How can a binder cover exposed hydrophobic side chains when charged and polar groups lie right beside them? That is the problem posed by this site on a bacterial VOC domain-containing protein, where leucines, a methionine and phenylalanines mingle with acidic residues. The binder is a nanobody, and each round mutates the parent, meaning the best design so far. Nothing here has been measured: the structures and every effect on binding are computational predictions.

Target: MKLWNYAVKVADLEDASAFYVRTLNAEPRIKGTVLGCDYRLLRLGDTRIFLFTRAPYEDLLGEDLPLGFLHVVFEVEDFDARVAALKREGATFFMEPQEIEAEFGRRRIAFFVAPGGVRTEIMEIIEDSGLA

Starting nanobody: QVQLQESGGGLVQAGGSLRLSCAASRSIDNIFLINWYRQPPGMQRELVATIPRKGRTNYADSVKGRFTISRDRARNTVYLQMNSLKPEDTGVYYCNAIEVNKAAMKFLYYWGQGTQVTVSS

Predicted complex (target, then binder):
Amino acid sequence: MKLWNYAVKVADLEDASAFYVRTLNAEPRIKGTVLGCDYRLLRLGDTRIFLFTRAPYEDLLGEDLPLGFLHVVFEVEDFDARVAALKREGATFFMEPQEIEAEFGRRRIAFFVAPGGVRTEIMEIIEDSGLA
Amino acid sequence: QVQLQESGGGLVQAGGSLRLSCAASRSIDNIFLINWYRQPPGMQRELVATIPRKGRTNYADSVKGRFTISRDRARNTVYLQMNSLKPEDTGVYYCNAIEVNKAAMKFLYYWGQGTQVTVSS
């Protein structure tokens, strides 16, 4: 298991990207779209930042989330066992396990709310584009 | 459930045009997104164009200005007009529909079987 990225909702993808590049030496990796939402993926040291102007689950939730932190993402080895364990512990899922596909490749993902109201994604890579 | 049927592929010379069609088995008025993907020989499939239920169409940089996605609600069909075709556009083109399912708390993906486009030099 590893922290693969975190995600932030920003007003402007290019301005936010430039900020991270200029101030934290982030490396732009992908400009893309997932579930109709434009994103920018940057590497930052050993992790990554996803920038969104709208997170995909906002449409699922029927919400307009405030700017700022969105969620953290963990890559897990045994996705089905992890989902089962989280559900046994009573974790509340707000996006059930499903595949997604974008410029980064194909993943299986699920989202739950961790203690403190922290939106948390677990994912496994099914097919890696190599671009991230 | 949505069934998707692509048509309109074929062999065309570079510089030529093709129009792909994606016929849906039901009304497309409430489908959240309809996409065209393509899979070049020996490569991963890639997003080409998107038409959302609401909002702007979107295109991969490699096809901007040459390809146009559109829809005909009366025929429940989405089109991809491909102009100024290049050998690099060769591949299997797939139609993809995405629905929001709030009760299941996920997005539902539907794929067609694909149509071959071959652009000769």

Numbering runs sequentially along each chain and follows no antibody scheme. All mutations are in the binder.

What does F32K/I98G do, changing CDR1 and CDR3 together? It scores far below the parent. Binder F32 rests against target D59, and binder I98 against target L35; the variant has no reliable placement. Glycine removes a hydrophobic side chain and lysine replaces a ring with a charge, but their effects cannot be separated.

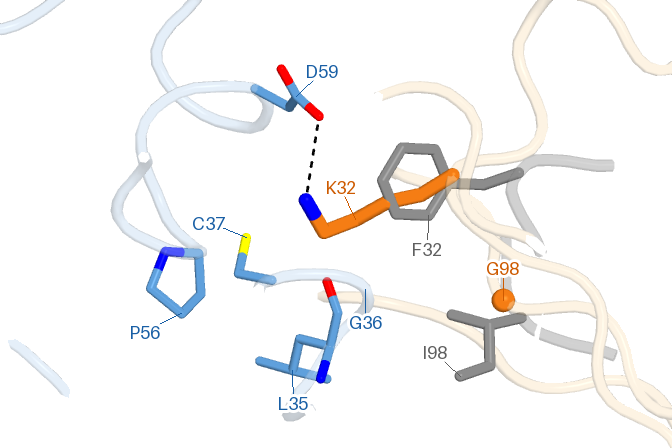
F32K/I98G near target L35 and D59, with old side chains gray, new ones orange and target residues blue. Throughout, dashed lines are the polar contacts of just the one model drawn; the text follows the consensus of the predictions, so the two can differ.

How does the CDR3 pair A104G/K106S fare? It also scores far below the parent. Binder A104 only grazes target E96, while binder K106 lies against target Q98. With both trimmed, the model cannot settle on a binding mode, and either mutation could be responsible.

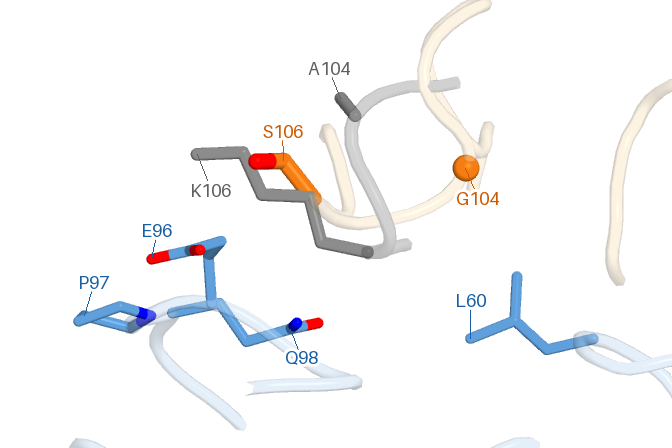
A104G/K106S near target E96, P97 and Q98.

What about M105V, a shorter, branched side chain in CDR3? The score falls far below the parent's. The methionine contacts target F94, and its backbone hydrogen-bonds to that of target E96. The valine variant docks without confidence, perhaps because valine is too short to reach F94.

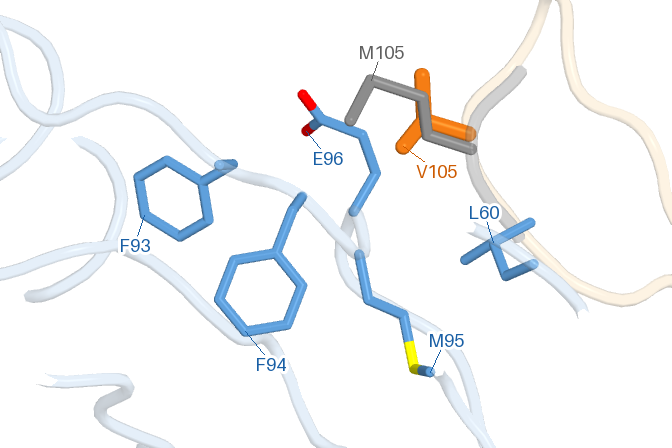
M105V beside target F94, M95 and E96.

What follows from removing a CDR3 charge with K102I? The variant scores far below the parent. The lysine just brushes target D59, L60 and G62, yet without it no dependable pose emerges. Such light contacts do not explain the loss, though a positive charge may suit the acidic surroundings.

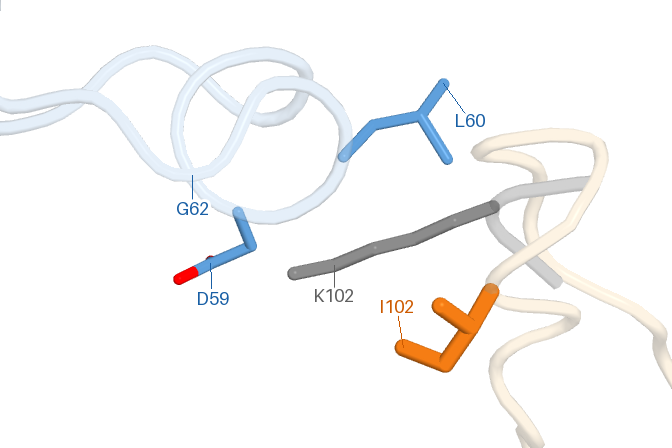
K102I, laid onto the earlier pose, near target D59, L60 and G62.

How does a polar side chain do in CDR3, with V100Q? It scores far below the parent. The valine sits against target L60, whereas the glutamine variant cannot be placed with confidence. An amide is probably a poor partner for that leucine.

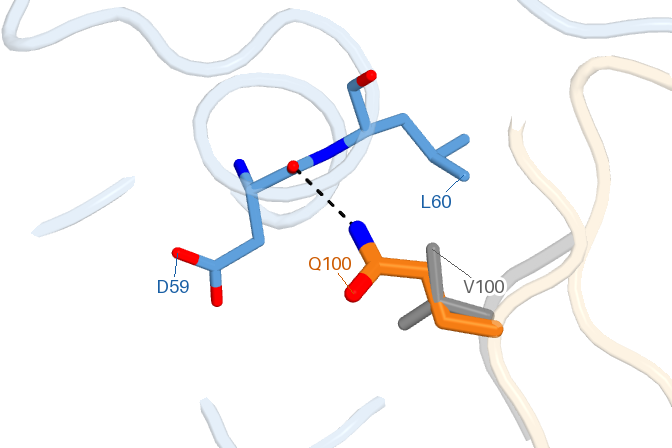
V100Q beside target D59 and L60.

What happens with K106L/F107V, further along the loop? This pair, too, scores far below the parent. Binder K106 meets target Q98, and binder F107 spans target L35, L60, M95 and Q98. The variant's pose is uncertain. Losing so well-connected a ring is a plausible cause, but neither mutation is isolated.

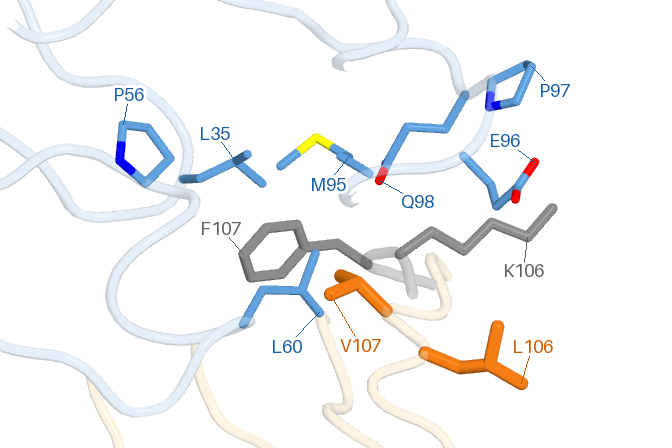
K106L/F107V, laid onto the earlier pose, near target L35, L60, M95 and Q98.

What does one added hydroxyl do, in F107Y? It scores below the parent. Tyrosine keeps the ring's contacts and the backbone hydrogen bond to target Q98, and adds a hydrogen bond to the backbone of target P56. However, binder R45 no longer packs against target E101. The new bond may not repay the cost of stripping water from the hydroxyl.

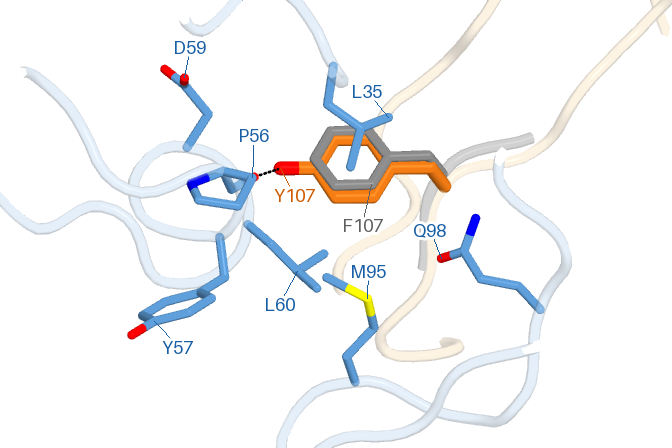
F107Y among target L35, P56, L60, M95 and Q98.

How does A104G behave alone? It scores far below the parent. The alanine scarcely meets target E96, yet removing its methyl leaves no trustworthy pose. Contacts do not account for this; glycine may loosen the loop. This mutation could alone explain the A104G/K106S result, so the effect of K106S stays unknown.

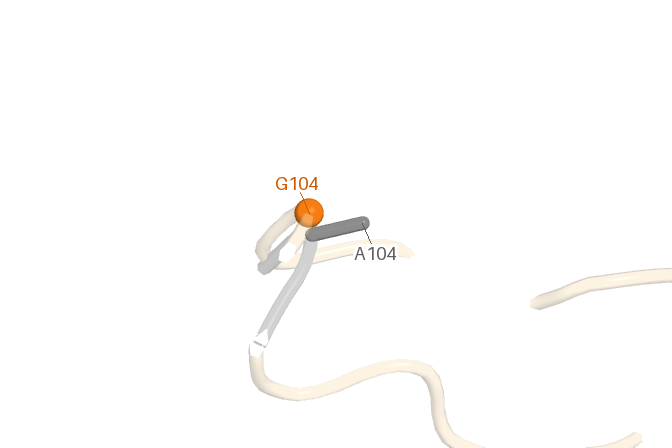
A104G, with no target residue close enough to be drawn.

Does swapping isomers with I98L matter? Yes, it scores below the parent. Leucine still contacts target L35, but framework Q44 of the binder loses its packing against target E127. The different branching may subtly alter how the nanobody sits.

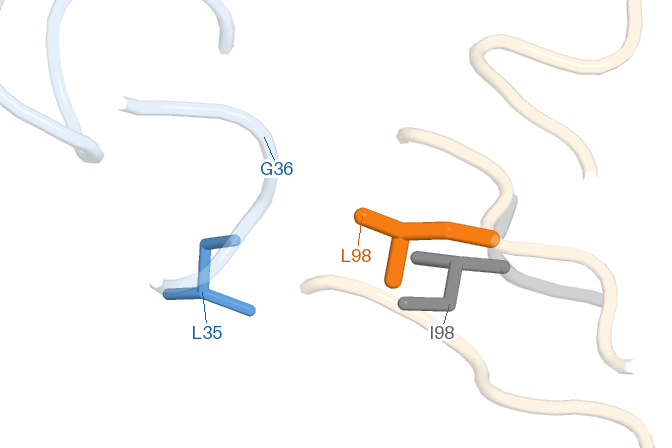
I98L beside target L35 and G36.

What comes of Y109H, a smaller ring in CDR3? It scores about level with the parent, which is retained. Tyrosine leans on target L35, while histidine only skims target L35 and E99. Binder M105 gains contact with target F93, and binder F107 stops packing against target Q98. The tyrosine's contact appears dispensable.

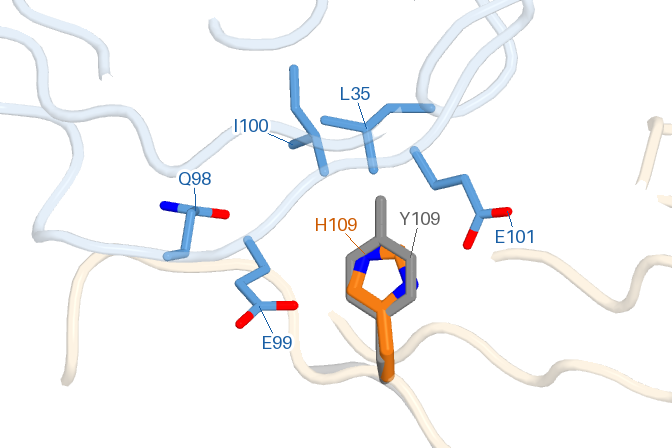
Y109H near target L35, Q98 and E99.

How does M105L compare? It scores above the parent and takes its place. Leucine preserves both the contact with target F94 and the backbone hydrogen bond to target E96, and binder K102 now settles against target L60. Leucine plausibly offers the reach that valine lacks, with less flexibility than methionine.

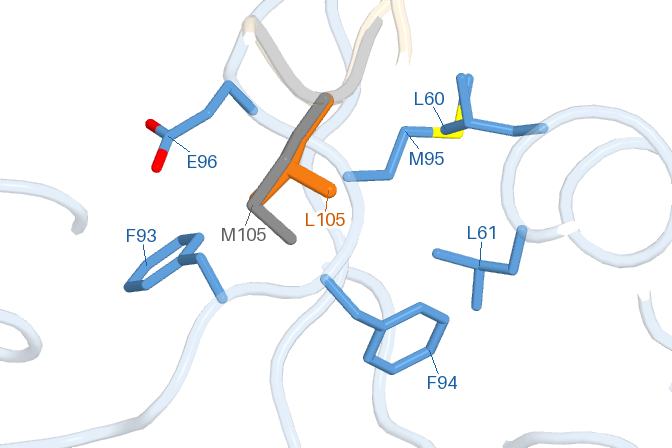
M105L beside target F94, M95 and E96.

What does L33P/V100F do to CDR1 and CDR3? It scores far below the new parent. Binder residue 33 leaves target L35 and G36 for D59, while binder F100 still meets target L60. The nanobody shifts, gaining contacts with target T33, R54 and E96 but losing framework contacts with target E101 and E127, including the salt bridge from binder R45 to E101. Proline's rigidity or phenylalanine's bulk could be the cause.

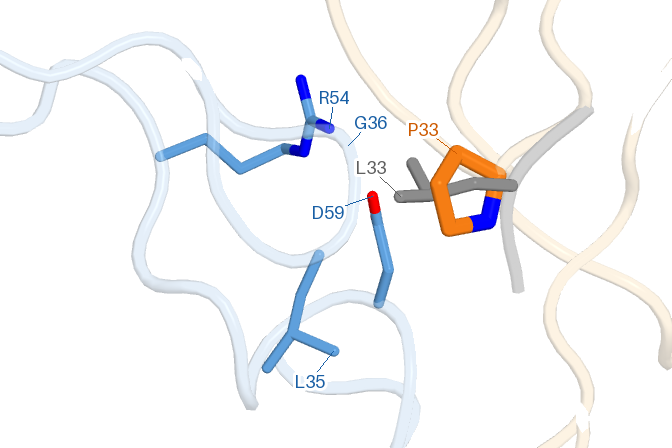
L33P, with the old binder laid onto the new pose, near target L35, G36, R54 and D59.

What about one extra carbon, with V100I? This scores above the parent and is carried forward alongside M105L. Isoleucine keeps the contact with target L60 and extends to D59. Binder N58 gains a hydrogen bond to target D38, though binder K102 slips off L60. A slightly larger side chain that stays nonpolar, unlike glutamine, seems to fill this space better.

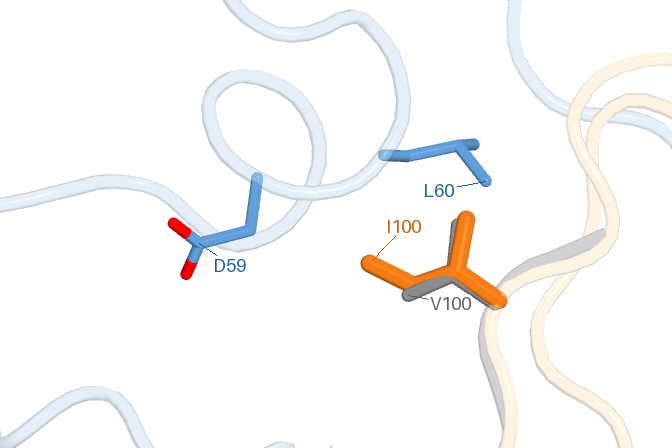
V100I beside target D59 and L60.

How does F32L fare in CDR1? It scores below the parent. Phenylalanine rests on target D59, whereas leucine makes only glancing contact with target L35 and D59, and the hydrogen bond from binder N58 to target D38 disappears. The broad ring probably covers a surface that leucine cannot.

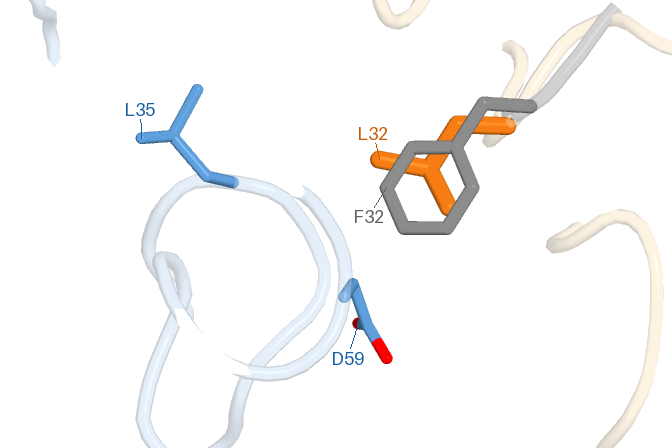
F32L near target L35 and D59.

What results from P52F/Y109L, in CDR2 and CDR3? The pair scores above the parent, and both mutations are kept. Binder P52 has no lasting target contact, but F52 lies against target G36, where the absence of a side chain may leave room for a ring. Binder L109 only brushes target L35 and Q98. Binder L47 gains contact with target T33, while binder L33 lets go of target L35 and G36, and binder Q44 of target E127. Neither mutation can be credited alone.

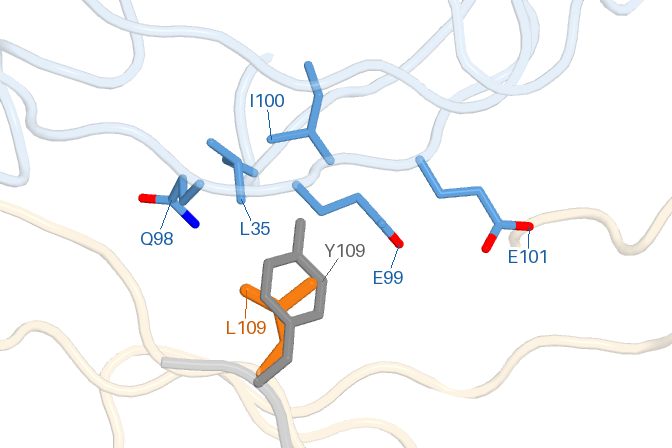
Y109L near target L35 and Q98.

What does A104N do in CDR3? It scores far below the parent. The alanine's slight contact with target E96 gives way to an unresolved binding mode. Since both a smaller and a larger residue do badly here, alanine may matter for the shape of the loop, though the contacts cannot show this.

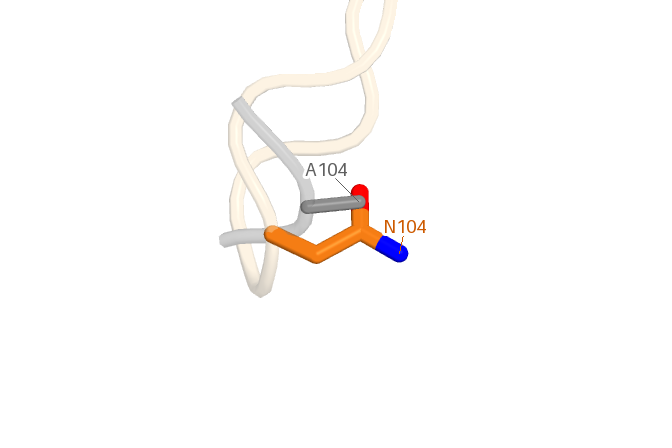
A104N, laid onto the earlier pose, with no target residue close enough to be drawn.

The best design overall carries P52F/V100I/M105L/Y109L. It scores far above the starting nanobody, and its interface is predicted with confidence.

Final nanobody: QVQLQESGGGLVQAGGSLRLSCAASRSIDNIFLINWYRQPPGMQRELVATIFRKGRTNYADSVKGRFTISRDRARNTVYLQMNSLKPEDTGVYYCNAIEINKAALKFLLYWGQGTQVTVSS

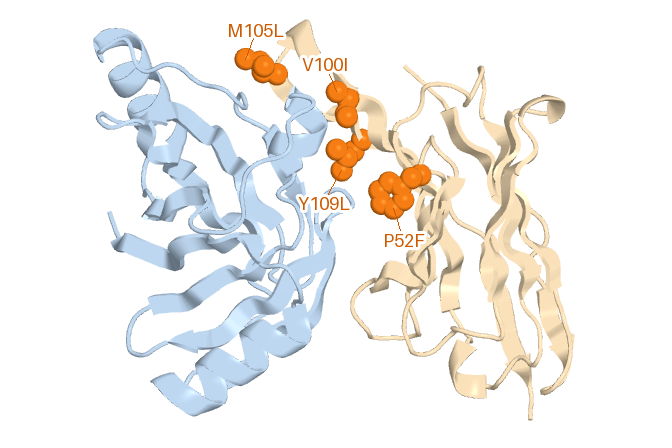
The final complex, with the target pale blue, the binder pale orange and side chains that differ from the start as orange spheres.

For this target, the predictions favor a well-fitted hydrophobic CDR3. Binder F107 is central, reaching target L35, P56, L60, M95 and Q98. Around it, the preferred binder residues are isoleucine at 98 against target L35, isoleucine at 100 against target D59 and L60, and leucine at 105 against target F94 and E96. Backbone hydrogen bonds from binder 105 and 107 to target E96 and Q98 align the loop.

Outside CDR3, the favored design keeps binder F32 on target D59 and the salt bridge from binder R45 to target E101. It also places binder F52 on target G36, although that ring is only tested together with Y109L. Binder position 109 appears tolerant.

The predictions argue against a polar side chain at binder position 100, valine at 105, a hydroxyl on the ring at 107, and leucine at 32 or 98. They also favor leaving binder K102 and A104 in place, since the replacements tried there are costly despite how lightly the originals touch the target.